A tyrosine next to the N terminus marks the site studied here, on the J domain of curved DNA-binding protein from Coxiella burnetii. The rest of the site is almost entirely helical, with small and aliphatic side chains and a second tyrosine set among glutamates and lysines. The binder is a nanobody of 124 residues.

Target sequence: DYYKILGVSRDATADEIKKSYRKLARKYHPDVSSEPNAEEKFKQVKEAYEVLKDVEKRKAYDAIG

Starting nanobody: QVQLVESGGGLVQPGGSLRLSCAASGFTSGPNLIAWFRQAPGKEREGVSWLVLSNGTATYVDSVKDRFTISRHNANNTVYLQMNMLKPEDTAIYYCAAFGLVYRGGLLHFLSYWGQGTQVTVSS

The two are predicted to dock like this:
């Protein structure tokens, strides 16, 4: 669930999604993170943002349920 | 290789009907959602209708509600958009799009595929 990956509600605004993305991308950035599986988490955070920032993709994602 | 091929566009008079077809091929597991979009000259592309393939749920943008019907035959990989009571405002390039979610290597991927578009012109 992309909303869970970004830690935002399904009603999140574009700004809330962007802010959460920036926070998590910095946290998991492979150059600086010591978190286990940081690279995988970083990829998932990026994928979630790429889908939810795009109005057409977000509507499709929500419709799939 | 995934391909979406639209057909059925053309020139029609106001009040007329057209049926668009979207033939999908090359899917390994099939998409979760098929949708129709349209783009009129000088306007942003807009969603028209969405069909959830798992349960058959169909939704529509308000401007086409009760005039357009999205459907799929279970026996083939073709999705249709029946367009009735057409108006000049419906003139646009109509695109078929397919969307899916897959897990690969523990990562969730969102896949999107688009057709080339088919022209619909409503004019007297």

Every structure and outcome below is a computed prediction, not a laboratory measurement. Residues are numbered sequentially along each chain, rather than by an antibody scheme.

At the start, the binder's CDR3 reaches the target's Tyr2 through Leu108 and Phe110. Binder residues Asn32, Leu33, Trp50, Phe99 and Leu101 cover the target's helix from Lys59 to Ile64, and framework Arg45 forms a salt bridge with target Glu56. Each step makes substitutions in the parent, meaning the best design up to that point.

## Step 1: S112E

Introducing S112E brings a predicted decline in binding. The binder's Ser112, in CDR3, only grazes target Lys57, whereas glutamate lies against it and forms a salt bridge. Meanwhile, binder Trp50 loses its contact with target Lys59. An exposed ion pair often gains little over hydration, and this one may not repay the lost packing.

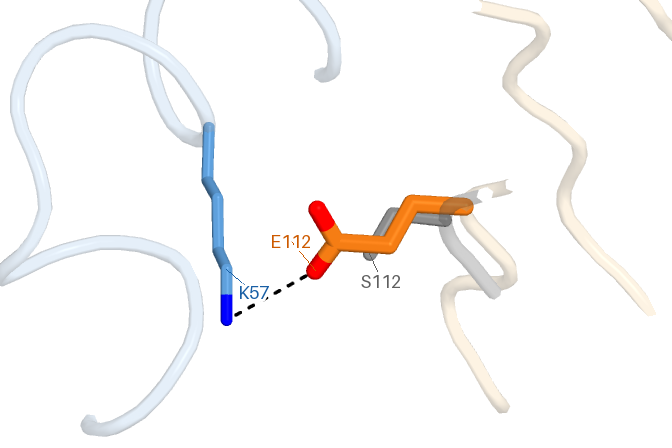
S112E beside target Lys57, with the old side chain in gray, the new one in orange and the target in blue. Throughout, dashed lines are the polar contacts of just the one model drawn; the text counts only contacts that most of the models share.

## Step 2: S54R+H109Y

Compared with the parent, S54R+H109Y is predicted to leave affinity about the same. Binder position 54, in CDR2, makes no lasting contact as serine or arginine. In CDR3, Tyr109 brushes target Tyr2 and Glu47 just as histidine does. With nothing new at the interface, the parent stays.

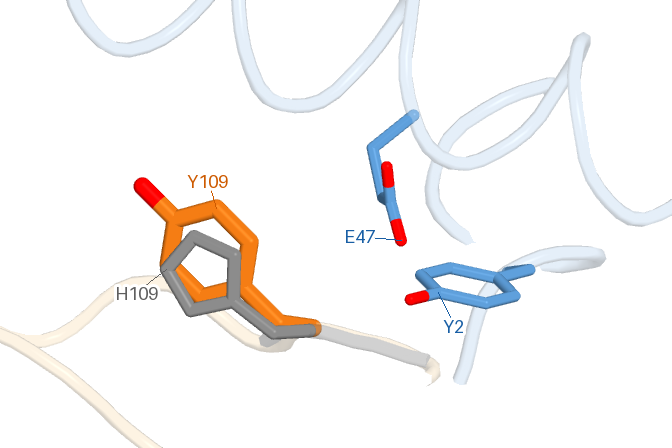
H109Y with target Tyr2 and Glu47.

## Step 3: V52I+L108Y

The V52I+L108Y variant is modelled to bind less tightly than the parent. Binder position 52, in CDR2, remains at the fringe of target Ala63. Leu108 rests against target Tyr2 and hydrogen bonds through its backbone to Tyr2 and Gln44, but tyrosine only skims Tyr2 and Glu47. Binder Leu101 and Leu107 also lose target Ile64 and Glu40, respectively. The ring may displace the loop, although V52I could contribute.

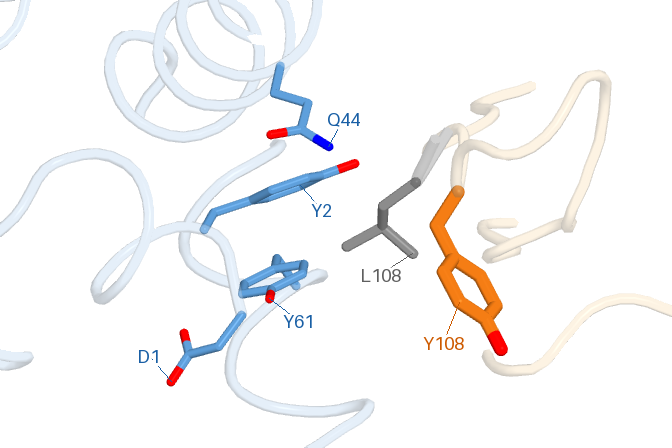
L108Y with target Asp1, Tyr2, Gln44 and Tyr61.

## Step 4: F110V

As for F110V, predicted binding ends up far worse. The binder's Phe110 sits among target Tyr2, Val51, Lys57 and Tyr61, with backbone hydrogen bonds to Tyr2 and Glu47. With valine, the binder cannot be placed reliably at all. A short, branched side chain probably leaves too much of this largely nonpolar pocket empty.

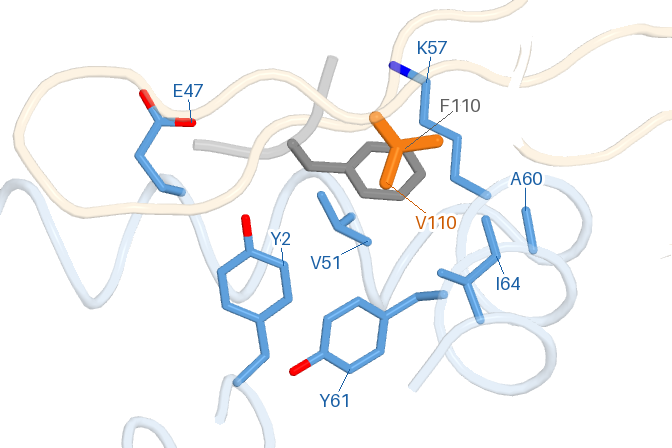
F110V amid target Tyr2, Glu47, Val51, Lys57, Ala60, Tyr61 and Ile64.

## Step 5: F110R+S112Y

Following F110R+S112Y, the binder is expected to hold the target far less tightly. No trustworthy arrangement emerges, so new contacts cannot be read. Arginine replaces the ring in the pocket with a charge, while tyrosine adds bulk near target Lys57. The first seems the likelier cause, but this step cannot separate them.

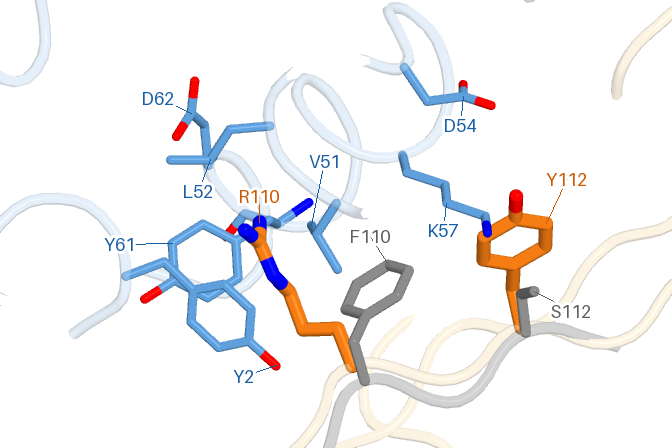
F110R+S112Y laid onto the parent's pose, with target Tyr2, Val51, Leu52, Asp54, Lys57, Tyr61 and Asp62.

## Step 6: V52M+F99L

V52M+F99L probably leaves the binder much weaker, as the prediction finds no dependable binding mode. In the parent, CDR3 Phe99 covers target Ala60, and Val52 is just within reach of Ala63. Leucine may cover the small alanine less well than a flat ring, or the longer methionine may crowd the helix.

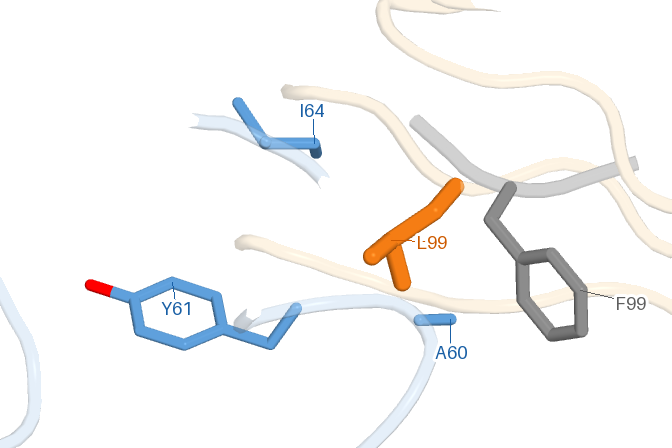
F99L with target Ala60, Tyr61 and Ile64.

## Step 7: Y103H+L108E

With Y103H+L108E comes a drop in predicted binding. The binder's CDR3 Tyr103 lightly touches target Asp1, and histidine loses even that. Glu108 hydrogen bonds to the backbone of Asp1 but gives up leucine's packing and backbone bonds, and binder Leu107 leaves target Glu40. One new polar contact seems a poor exchange for the fit against Tyr2.

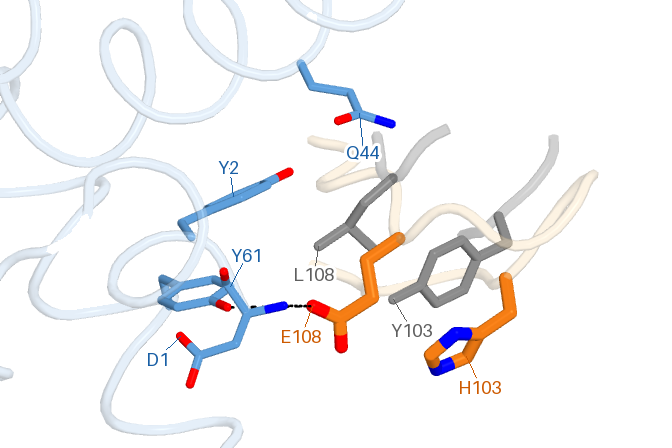
Y103H+L108E with target Asp1, Tyr2, Gln44 and Tyr61.

## Step 8: F110R

Relative to the parent, F110R alone is predicted to reduce affinity sharply, and the binder's position again becomes uncertain. This substitution is therefore enough to account for step 5. Arginine has length, but it probably pays heavily for shedding water in a nonpolar pocket bordered by the target's positive Lys57.

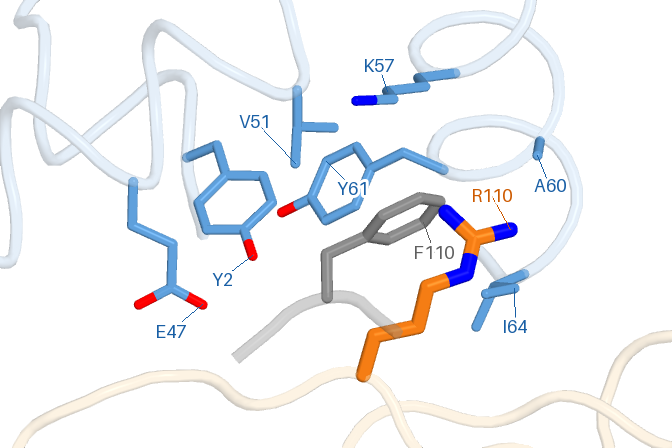
F110R amid target Tyr2, Glu47, Val51, Lys57, Ala60, Tyr61 and Ile64.

## Step 9: N32K+L108S

The modelled complex with N32K+L108S is weaker than the parent's. In CDR1, Lys32 keeps asparagine's contact with target Ile64, but Ser108 only brushes target Tyr2 and Glu47. Binder Leu33 and Leu101 both lose Ile64, and Leu107 loses Glu40. Aromatic, acidic and small replacements for Leu108 have now all lost its backbone bonds. This suggests that leucine seats the loop, though each came with a second substitution.

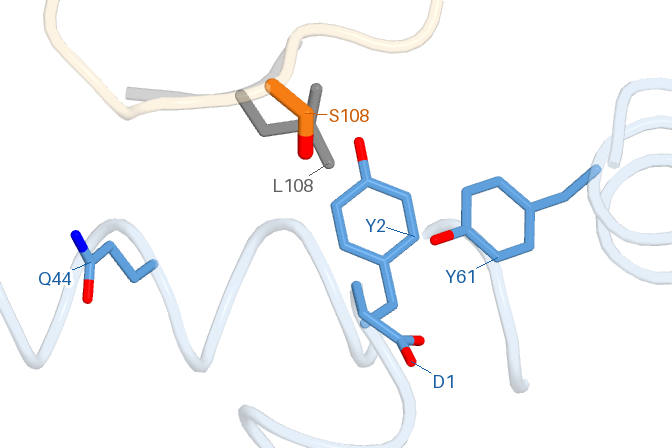
L108S with target Asp1, Tyr2, Gln44 and Tyr61.

## Step 10: L33F+L101Y

For L33F+L101Y, computed binding is far poorer, with no credible placement of the binder. Leu33, in CDR1, normally meets target Ala60, Ala63 and Ile64, while Leu101, in CDR3, meets Tyr61 and Ile64. Both leucines already lie against the helix, so either larger ring could plausibly push the partners apart.

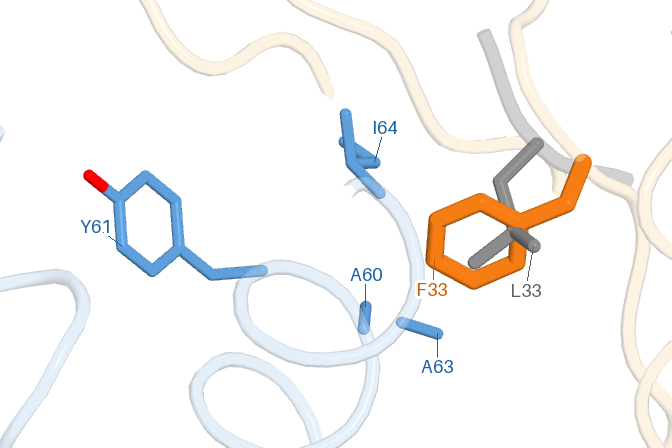
L33F with target Ala60, Tyr61, Ala63 and Ile64.

## Step 11: N32V+F99S

After N32V+F99S, the binder is predicted to bind far more weakly, and its orientation is unresolved. Valine replaces the asparagine beside target Ile64, and serine removes the ring over Ala60. Both variants lacking Phe99 fare very badly, which points to a need for that ring without isolating it.

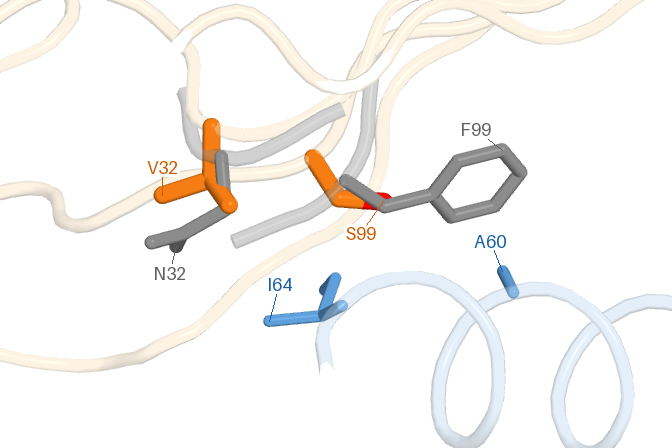
N32V+F99S laid onto the parent's pose, with target Ala60 and Ile64.

## Step 12: N32T

N32T is expected to loosen binding. Threonine still touches target Ile64, and the one contact lost is distant, between binder Leu107 and target Glu40. The local contacts do not explain the decline. Asparagine may help to shape CDR1 in a way that threonine cannot.

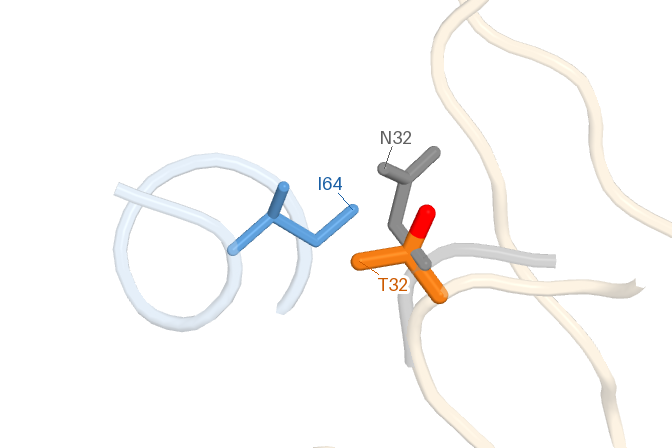
N32T beside target Ile64.

## Step 13: L33V+F110L

Introducing L33V+F110L lowers predicted binding. Val33 keeps target Ala63 and Ile64 but no longer reaches Ala60. Leu110 retains both backbone hydrogen bonds and contacts with target Val51 and Lys57, yet loses the packing with Tyr2 and Tyr61. Binder His109 gains Glu47, while Leu107 loses Glu40. Leucine appears to fill the pocket well enough to preserve the binding mode, unlike valine or arginine, but both shortened side chains cover less of the target.

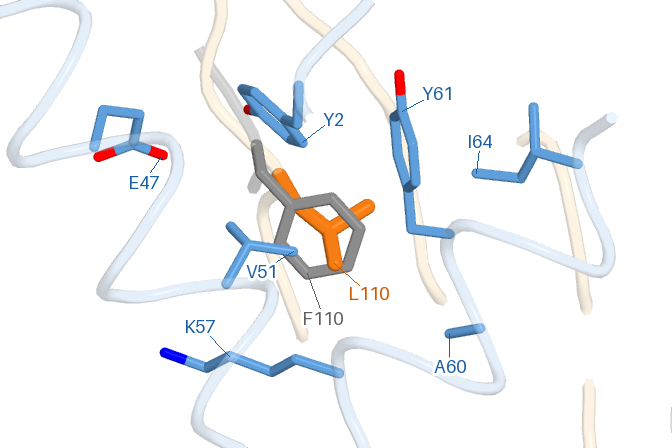
F110L amid target Tyr2, Glu47, Val51, Lys57, Ala60, Tyr61 and Ile64.

## Step 14: L107I+S112Q

Set against the parent, L107I+S112Q is predicted roughly to preserve affinity. At CDR3 position 107, isoleucine exchanges leucine's contacts with target Glu40 and Gln44 for one with Lys43, and binder Gly106 gains a backbone hydrogen bond to Gln44. Gln112, like serine, only grazes Lys57. The gains and losses seem to balance, and the parent is retained.

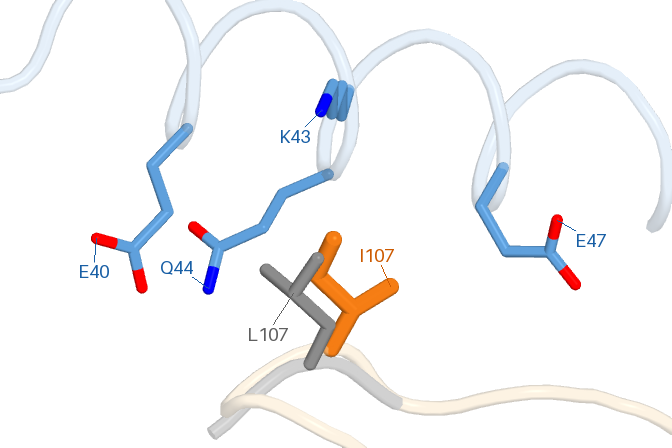
L107I with target Glu40, Lys43, Gln44 and Glu47.

## Step 15: L107I+H109Y

The L107I+H109Y variant is modelled to bind more tightly, and it becomes the parent. Ile107 again moves to target Lys43, while Tyr109 now lies against Glu47, which histidine only brushes. The carbon stems of such charged residues can offer useful packing surface. Each substitution appeared earlier in a neutral pair, so they may cooperate, although their earlier partners could have masked a benefit.

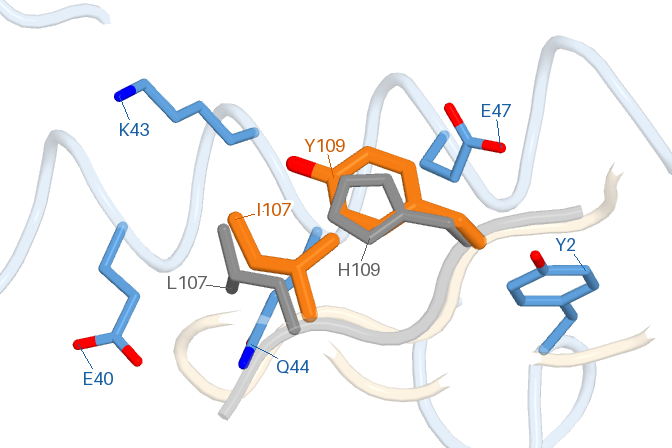
L107I+H109Y with target Tyr2, Glu40, Lys43, Gln44 and Glu47.

## Step 16: L33F+Y109H

As for L33F+Y109H, predicted binding falls steeply, and no reliable complex forms in the model. Histidine replaces the tyrosine against target Glu47, and phenylalanine replaces the leucine against Ala60, Ala63 and Ile64. His109 was tolerated alongside Ile107 in step 14, so suspicion falls on crowding by Phe33, which also featured in step 10.

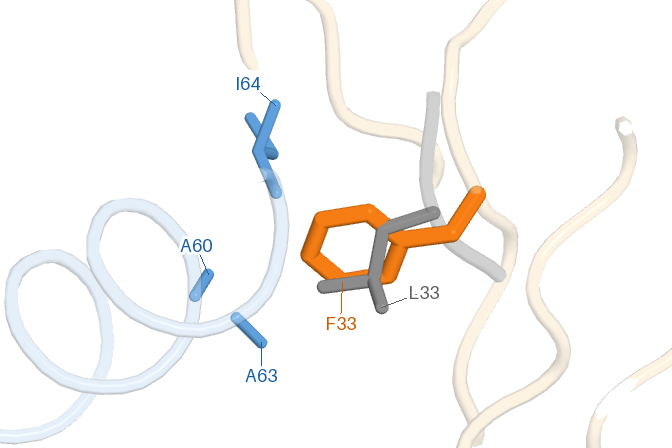
L33F with target Ala60, Ala63 and Ile64.

## Step 17: V52A

Following V52A, the binder is expected to bind more tightly, and this variant becomes the parent. Valine lightly touches target Ala63, and alanine lightly touches both Ala63 and Ile64, a difference too small to explain the gain. Removing bulk may let CDR2 settle closer to the helix. That would fit the poorer results with isoleucine and methionine, though neither was tried alone.

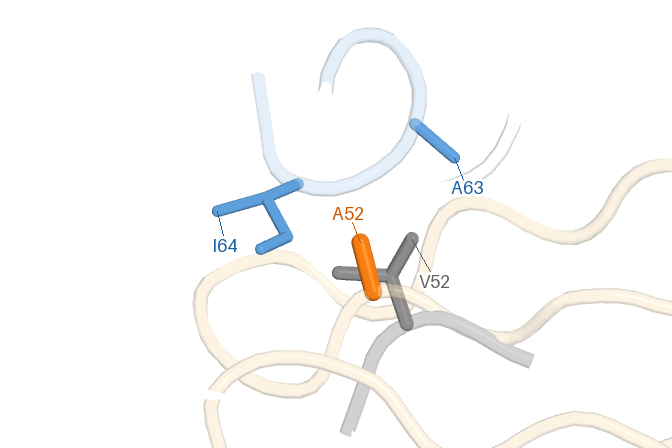
V52A beside target Ala63 and Ile64.

## Step 18: N32K+N55K

N32K+N55K probably leaves the binder weaker, according to the prediction. Lys32 keeps the contact with target Ile64, and CDR2 position 55 stays clear of the target with either side chain. The salt bridge from binder Arg45 to target Glu56 disappears, however. The added positive charges may shift the binder, but the local contacts do not show how.

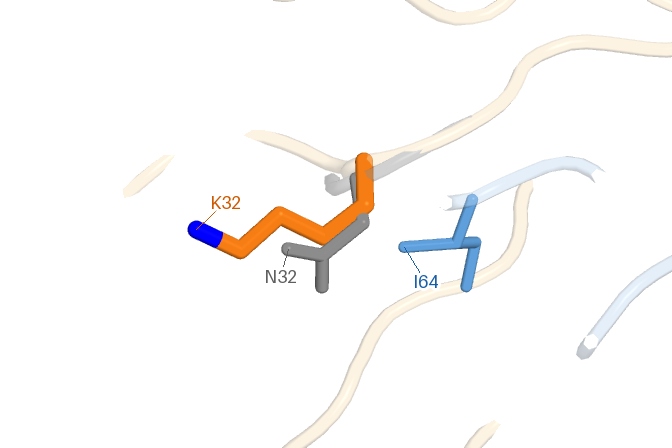
N32K beside target Ile64.

## Step 19: V102E

Introducing V102E produces no real shift in predicted binding. Neither valine nor glutamate at this CDR3 position keeps contact with the target, although binder Ile107 picks up target Gln44. The new charge presumably stays in water, and the substitution is not carried forward.

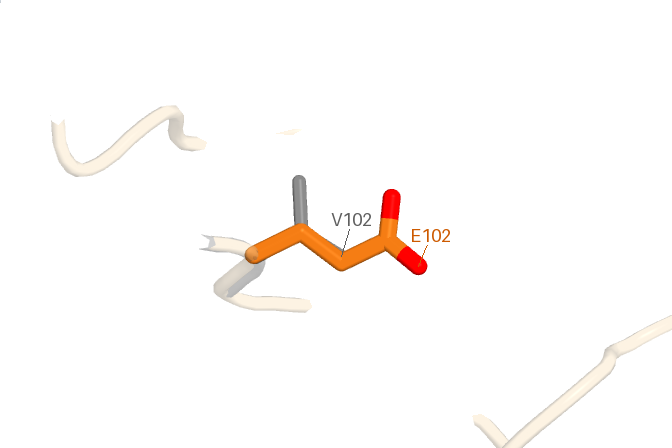
V102E, with no target residue close enough to be drawn.

## The resulting design

The best design is the variant from step 17, which carries V52A+L107I+H109Y. It is predicted to bind far better than the starting nanobody, although confidence in its interface is only moderate.

Final nanobody: QVQLVESGGGLVQPGGSLRLSCAASGFTSGPNLIAWFRQAPGKEREGVSWLALSNGTATYVDSVKDRFTISRHNANNTVYLQMNMLKPEDTAIYYCAAFGLVYRGGILYFLSYWGQGTQVTVSS

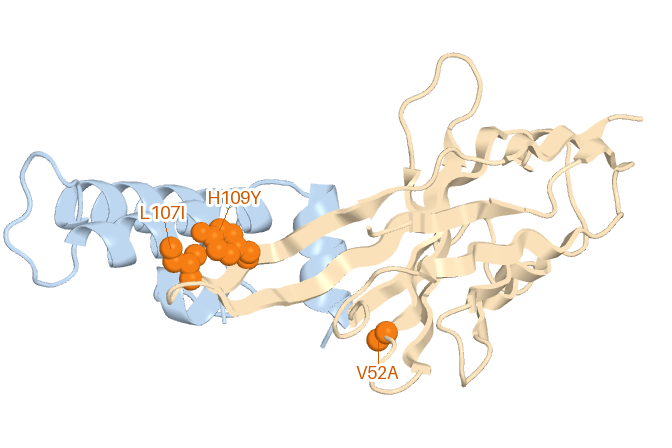
The whole final complex, with the target in pale blue, the binder in pale orange and the side chains that differ from the start as orange spheres.

The predictions favor, above all, a large nonpolar ring at binder position 110. In the final design, Phe110 contacts target Tyr2, Val51, Lys57, Ala60, Tyr61 and Ile64, and its backbone bonds to Tyr2 and Glu47. Beside it, they favor Leu108 against Tyr2, and Ile107 together with Tyr109 against Lys43 and Glu47.

Along the target's helix from Ala60 to Ile64, the predictions favor a close fit: leucine at binder positions 33 and 101, phenylalanine at 99, asparagine at 32 and a small alanine at 52. The evidence for 33, 99, 101 and 108 comes only from paired substitutions. The framework contacts of Phe37 and Arg45 with target Glu56 persist, as does that of Trp50 with Lys59.

The changes to avoid are a smaller or charged side chain at 110, added bulk at 33 or 52, and new polar contacts gained at the expense of packing. Charges placed away from the interface, as at 54 and 102, bring no predicted benefit.